# Nanobody mutations at the surface of an Adlercreutzia RyR domain-containing protein

Target, a RyR domain-containing protein from Adlercreutzia (possibly a single domain): MLPFSYSCAAFTASEVECLAILEHRRWLRERQHAGWRYGVMKDVATKRSPYLVPWEELPDRAKEWNRSAVRSIPSLLASVNLAVVK

Starting nanobody, numbered sequentially: QVQLQESGGGLVQAGGSLRLSCTVSGRTDGISLIGWFRQAAGKGREFVAAMIWQGTTAYHTDSVKGRFTISKDSAKNTMYLQMNSLKPEDTAVYYCAHILLKFDGGDPDENFNWGQGTQVTVSS

Co-folded model of the target and the binder:
Amino acid sequence: MLPFSYSCAAFTASEVECLAILEHRRWLRERQHAGWRYGVMKDVATKRSPYLVPWEELPDRAKEWNRSAVRSIPSLLASVNLAVVK
Amino acid sequence: QVQLQESGGGLVQAGGSLRLSCTVSGRTDGISLIGWFRQAAGKGREFVAAMIWQGTTAYHTDSVKGRFTISKDSAKNTMYLQMNSLKPEDTAVYYCAHILLKFDGGDPDENFNWGQGTQVTVSS
Repeated sequence: MLPFSYSCAAFTASEVECLAILEHRRWLRERQHAGWRYGVMKDVATKRSPYLVPWEELPDRAKEWNRSAVRSIPSLLASVNLAVVK
Repeated sequence: QVQLQESGGGLVQAGGSLRLSCTVSGRTDGISLIGWFRQAAGKGREFVAAMIWQGTTAYHTDSVKGRFTISKDSAKNTMYLQMNSLKPEDTAVYYCAHILLKFDGGDPDENFNWGQGTQVTVSS
């Protein structure tokens, strides 16, 4: 039983796609603010990532990482419903 | 970041109704929840209702389900909590909150932004 009064309905595919794009945009801005730039291979020492590209240029597997994060939102909210918020 | 301004609290008799408003200003990147928490005297804050700001999905705690309805007017950047069939146990300070959902392990405290609170008092 979910602590919130969820409808238990999953997001539609269209909703997942729209929200996944928003999450990628958030991640891009956060990385760029922290000094990360595009690079062909990930390199933490030089702050390079091949995923610092617009959504349209992400490989399908990286798009799916974002979609999976969106699909996890209902479960995440259920798991924190009883937490005291400071 | 995001600034939140609540209004609409007050004194009402049991069985009555109130509508709380929360005006959202500032930039909202990514996916966020915006919603209501309440704090009765001598208790911690508890969740009441929330919605995905960038979508239409809403959540309500069981004790207010069927009585409270969360909604938004995107043109006015305002979220509402319609509170019907109010009971004395609904008496509390109601806080609007914005919670940014991050999936890369950021600091949880940075994800929360709170309004100033508005008092709701339900007399019997």

All structures and binding effects were predicted computationally, and none was measured.

## CDR3 and the target helices

The first trial mutated the binder's Lys102 to Pro, which was predicted to impair binding. Lysine had formed a salt bridge with target Glu30 and lain against Arg26 despite their like charges. The variant could not be placed reliably, perhaps because proline restricted the loop's backbone. The starting design remained the parent.

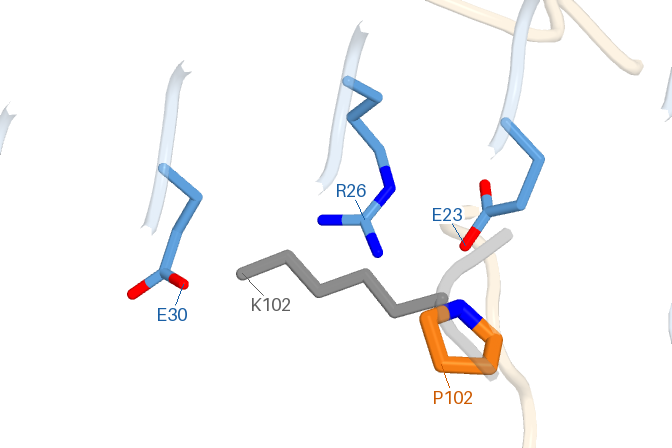
Lys102 to Pro, with the old side chain in gray, the new one in orange, and target Glu23, Arg26 and Glu30 in blue. Each close-up shows one of several predicted models, with close polar atoms joined by dashes; the text counts only contacts that most of the models share.

Phe103 to Met was predicted to be tolerated, with about the same binding. Methionine kept the ring's contacts with target Glu23, Ala69 and Ile73 and added a backbone hydrogen bond to Glu23. A flexible nonpolar chain could apparently stand in for the ring, but the parent kept Phe103.

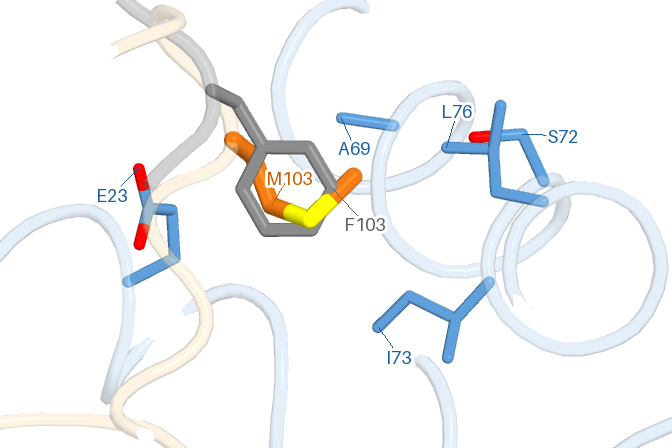
Phe103 to Met near target Glu23, Ala69 and Ile73.

Leu101 to Ile, Lys102 to Met and Asp109 to Arg were together predicted to improve binding. Position 101 stayed on target Ile73. Met102 only grazed Arg26 and Leu76, giving up both the Glu30 salt bridge and the repulsion from Arg26. Arg109 reached target Ala83, whereas aspartate had lacked a steady partner.

The pose also shifted. Binder Ile52 met target Leu19, binder Arg27 left the like-charged Arg29, and binder Asp104 lost both its bridge to Arg26 and its unfavorable proximity to Glu30. No single mutation could be credited, and all three entered the parent.

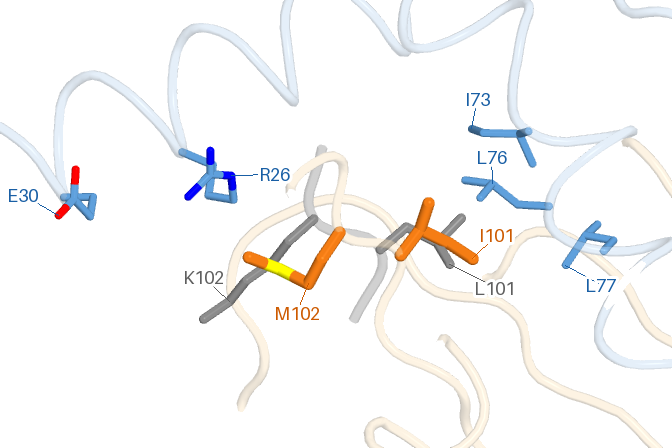
Leu101 to Ile and Lys102 to Met near target Arg26, Glu30, Ile73 and Leu76.

## Loops facing target Ala69 through Ala83

With Leu33 to Thr in CDR1, the nanobody was predicted to bind worse. Both residues touched target Leu77, but the shorter, more polar threonine probably covered that hydrophobic side chain less well. Leucine stayed.

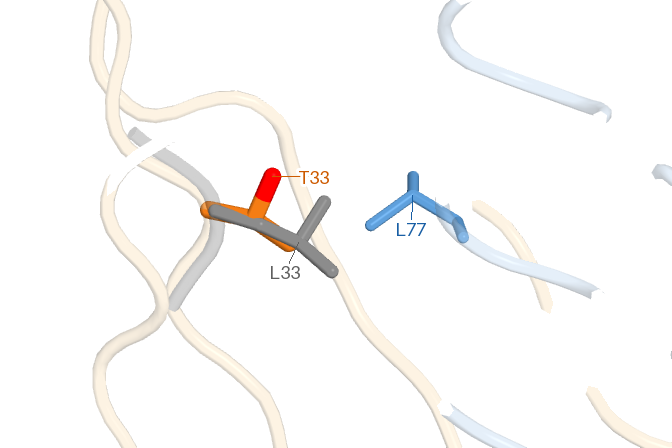
Leu33 to Thr beside target Leu77.

Phe103 to Tyr was expected to reduce affinity sharply. In the parent, phenylalanine sat among target Glu23, Ala69, Ile73 and Leu76, while the tyrosine variant had no dependable pose and was dropped. The added hydroxyl may have been too bulky or too polar for this largely nonpolar site.

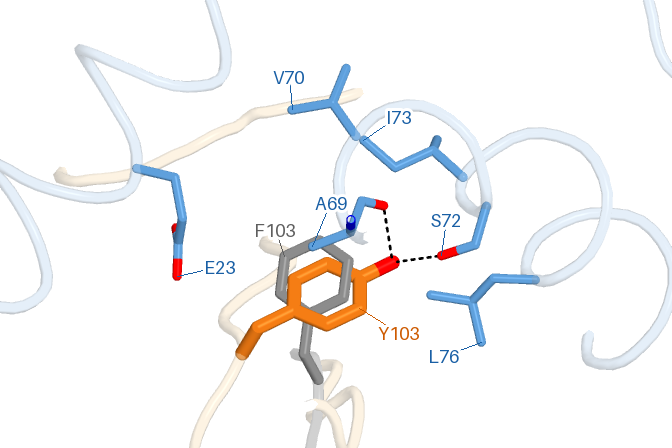
Phe103 to Tyr among target Glu23, Ala69, Ile73 and Leu76.

The next trial, Arg109 to Glu, was predicted to be harmful. Arginine had rested against target Ala83, and the variant's placement was uncertain. Since alanine offers no charge to pair with, shorter reach or extra negative charge on CDR3 may have mattered. The parent retained arginine.

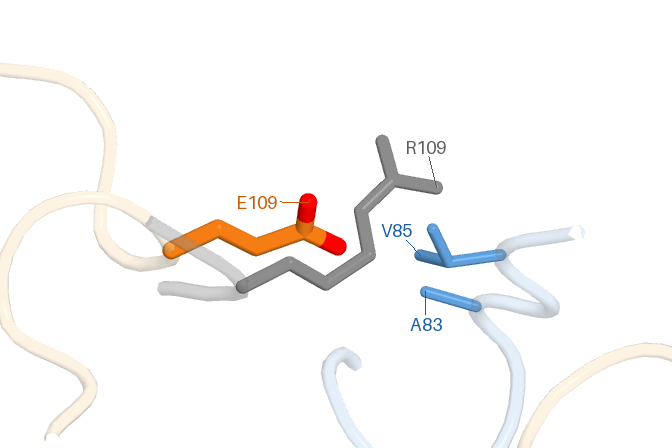
Arg109 to Glu near target Ala83 and Val85.

Combining Gly30 to Tyr, Ile31 to Val and Phe103 to Asn was predicted to be highly damaging. Gly30 had brushed target Leu22, Arg26 and Arg29, and Ile31 had packed against Leu19, Leu22 and Ile73. No credible complex emerged, and the set was discarded. Crowding at 30 and lost nonpolar surface at 31 and 103 were all plausible causes.

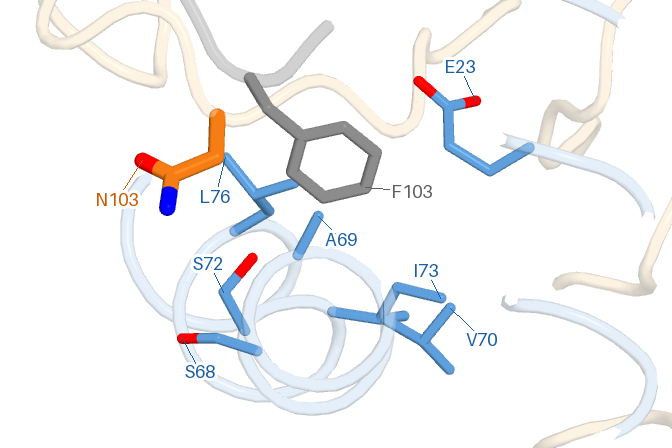
Phe103 to Asn near target Glu23, Ala69, Ile73 and Leu76.

A variant carrying Leu33 to Tyr, Ile101 to Leu and Phe103 to Gln was predicted to bind far worse. The replaced residues had covered a patch including target Ala69, Ile73, Leu76 and Leu77, and the new contacts could not be trusted. Leu101 had already served in the starting design, so the bulky tyrosine and polar glutamine seemed likelier causes. The parent was unchanged.

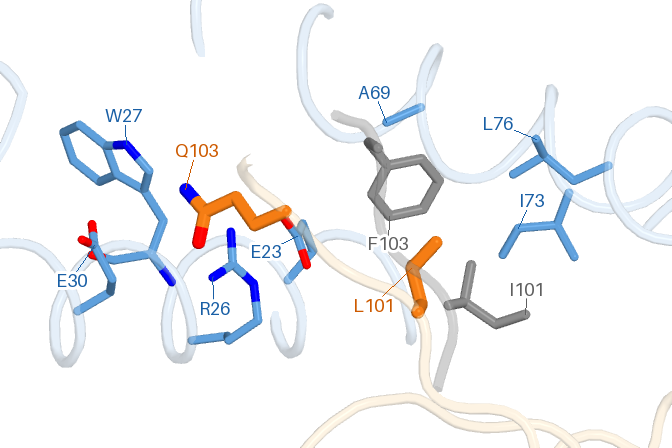
Phe103 to Gln and Ile101 to Leu, laid onto the parent's pose near target Glu23, Ala69 and Ile73.

## CDR2 and CDR3 along the hydrophobic face

Tyr59 to Arg in CDR2 was predicted to impair binding. Tyrosine had leaned on target Leu77, and arginine left the binding mode unresolved. A charged group was probably a poor substitute for a ring on this nonpolar surface, and the mutation was not kept.

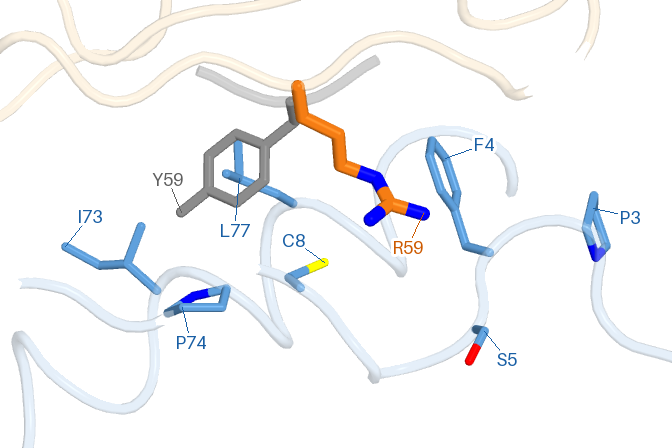
Tyr59 to Arg near target Phe4, Pro74 and Leu77.

Glu110 to Leu in CDR3 was predicted to be advantageous. Glutamate had made no lasting contact, whereas leucine packed against target Val80, plausibly extending the hydrophobic interface. Elsewhere, binder Phe103 gained a backbone hydrogen bond to target Glu23. Binder Asp104 recovered its Arg26 salt bridge while approaching the like-charged Glu23, and binder Ile52 lost Leu19. This variant became the parent.

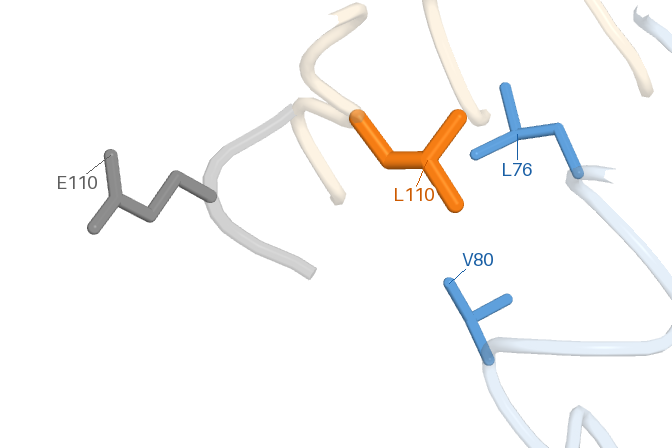
Glu110 to Leu beside target Leu76 and Val80, with the old binder laid onto the new pose.

For Ile101 to Glu, affinity was expected to be greatly reduced. Isoleucine had made a nonpolar contact with target Ile73, and no reliable pose was found with glutamate. Burying a carboxylate there would probably cost hydration without supplying a partner charge. Ile101 remained.

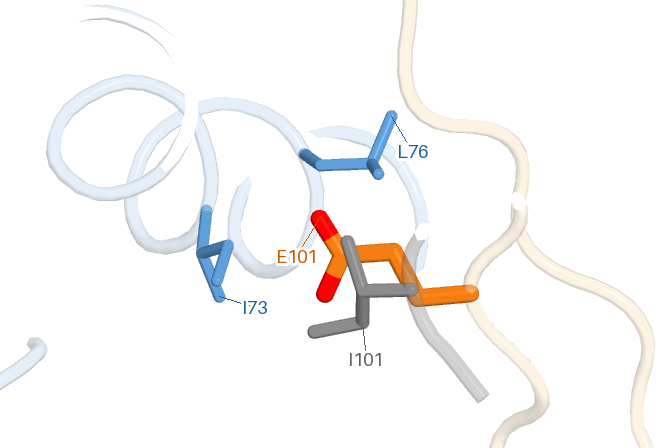
Ile101 to Glu near target Ile73 and Leu76.

Asp107 to Asn was predicted to be helpful and was carried forward. Neither residue touched the target consistently, and the only new contact was between binder Tyr59 and target Phe4. The mutation removed a negative charge, but local contacts did not explain the gain.

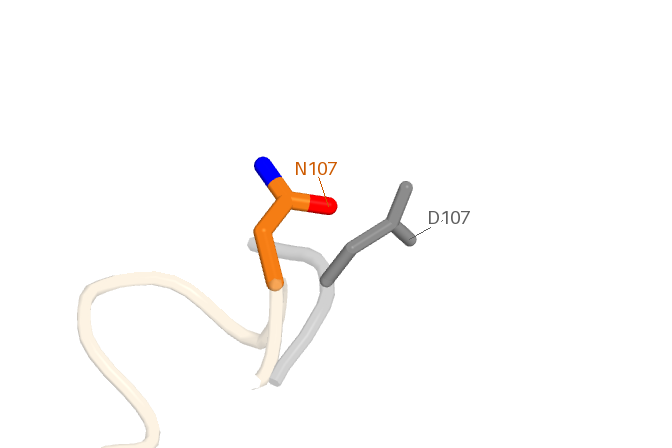
Asp107 to Asn, with no target residue close enough to draw.

Asp29 to Asn, Tyr59 to Phe and Leu110 to Ile were jointly expected to enhance affinity. Position 29 gave up a salt bridge with target Arg29 and merely skimmed Arg26. Without its hydroxyl, the ring at 59 moved from target Phe4 and Leu77 to Tyr6, Ala9, Phe11 and Pro74, a cluster suited to a nonpolar aromatic. Ile110 settled against target Leu76 and Val80, which leucine had only grazed in the parent.

Binder Gln54 also reached target Leu19, and Thr56 and Thr57 gained backbone hydrogen bonds to target Glu15. Binder Asp104 moved away from Glu23, while binder Phe112 lost Val85. The three mutations joined the parent, their separate contributions unknown.

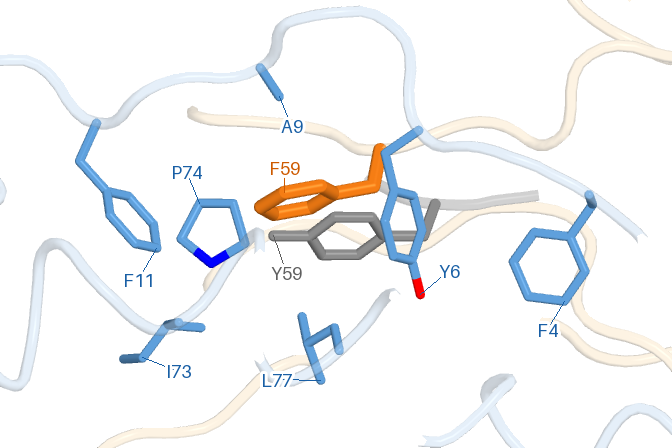
Tyr59 to Phe among target Phe4, Tyr6, Ala9, Phe11, Pro74 and Leu77.

## The patch around target Ile73

Ile101 to Ser was predicted to impair binding severely. The small, polar serine lost the contact with target Ile73, and the pose shifted. New contacts appeared, including a hydrogen bond from binder Asn29 to target Arg29, but binder Arg45 lost its backbone pairing with Val85 and Gln54 left target Leu19. Like the glutamate trial, this suggested a need for nonpolar bulk at 101, where isoleucine stayed.

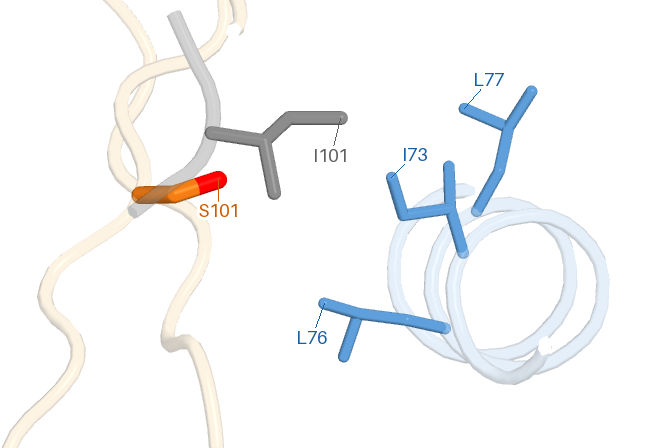
Ile101 to Ser near target Ile73, Leu76 and Leu77.

After Ile31 to Pro in CDR1, the design was predicted to bind much worse. Proline still touched target Leu19 and Glu23 and added Leu22, but no longer reached Ile73. The backbone bond between binder Arg45 and target Val85 also disappeared. Isoleucine, which was retained, may have mattered because it spanned both target helices, although proline could also have strained the loop.

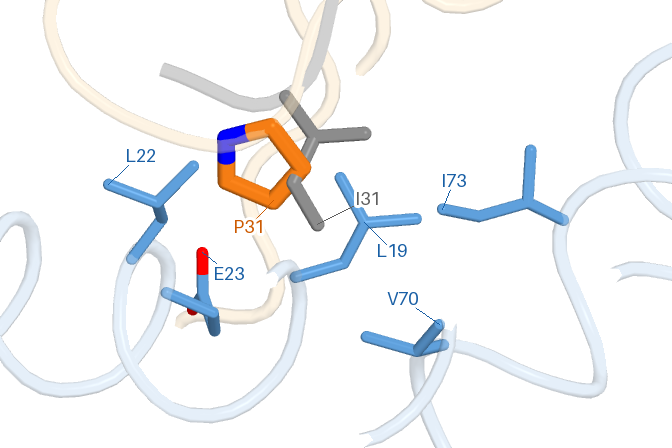
Ile31 to Pro near target Leu19, Leu22, Glu23 and Ile73.

Leu33 to Asn, Phe103 to Trp and Pro108 to Phe were predicted to be very harmful as a set. In the parent, Leu33 covered target Leu77, Phe103 lay against Glu23, Ala69 and Ile73, and Pro108 touched Leu76. The variant had no convincing placement and was dropped. Added polarity at 33 or oversized rings at 103 and 108 could have been responsible.

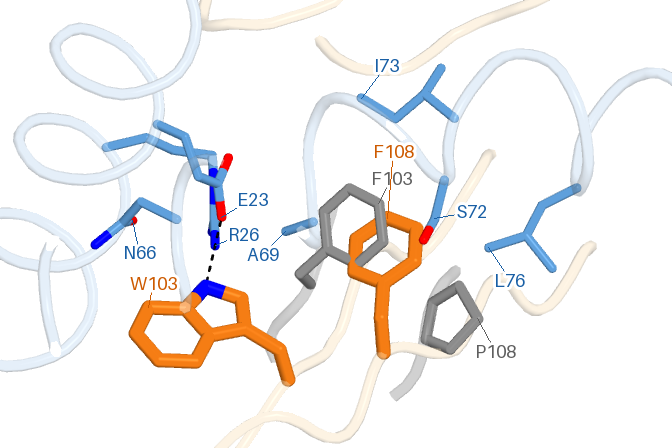
Phe103 to Trp and Pro108 to Phe near target Glu23, Ala69, Ile73 and Leu76.

## CDR2 and the target's N-terminal loop

Ile52 to Val, Thr56 to Ile and Phe59 to Leu were together expected to reduce affinity. Val52 kept the parent's contacts with target Phe11 and Leu19, and Ile56 kept the backbone bond to Glu15. Leu59, however, only brushed target Cys8, Ala9, Pro74 and Leu77, leaving Tyr6 and Phe11. Among other changes, binder Ile99 replaced Leu33 on target Leu77, and binder Arg45 lost its bond to Val85. Lost aromatic packing was a plausible cause, though not isolated, and the parent stood.

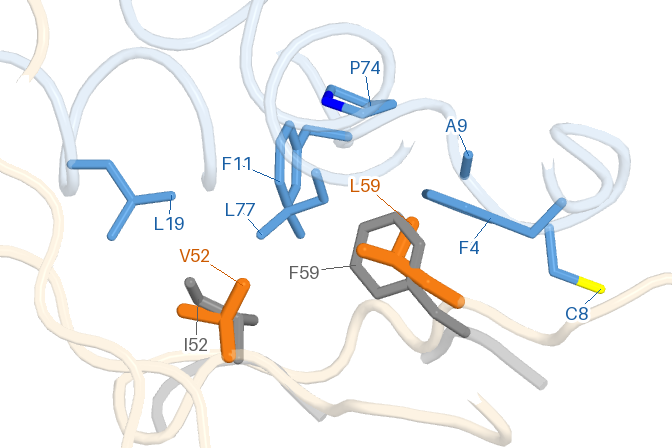
Phe59 to Leu and Ile52 to Val near target Ala9, Phe11, Leu19 and Pro74.

## The whole interface

The best design carried Asp29 to Asn, Tyr59 to Phe, Leu101 to Ile, Lys102 to Met, Asp107 to Asn, Asp109 to Arg and Glu110 to Ile. It was predicted to bind far better than the start, with a confidently modelled interface.

Final sequence: QVQLQESGGGLVQAGGSLRLSCTVSGRTNGISLIGWFRQAAGKGREFVAAMIWQGTTAFHTDSVKGRFTISKDSAKNTMYLQMNSLKPEDTAVYYCAHILIMFDGGNPRINFNWGQGTQVTVSS

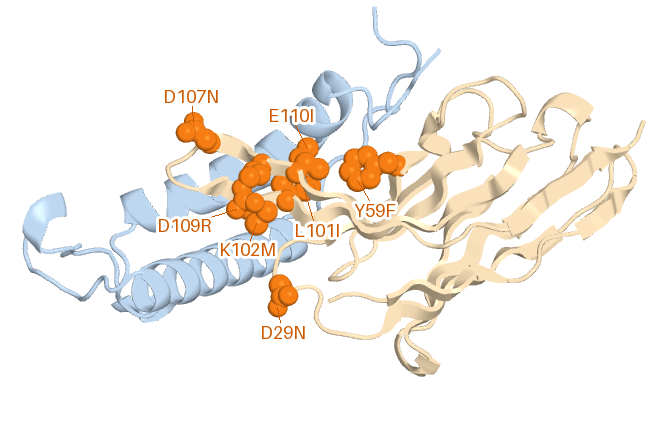
The final complex, with the target in pale blue, the binder in pale orange and side chains that differ from the start as orange spheres.

The predictions favored nonpolar coverage of the target's helices, with binder Ile31 spanning Leu19 and Ile73, Leu33 on Leu77, Ile101 on Ile73, and a branched aliphatic residue at 110 by Val80. Position 103 suited Phe or Met, and position 59 suited Phe against the target's N-terminal loop. Polar contacts bordered this core, with binder Thr56 and Thr57 bonding to target Glu15, Asp104 to target Arg26, and the Arg45 backbone to target Val85. The favored designs also lacked acidic side chains at 107, 109 and 110.

The predictions argued against proline at 31 or 102, arginine at 59, tyrosine at 103, and polar replacements for the hydrophobic side chains at 33 and 101.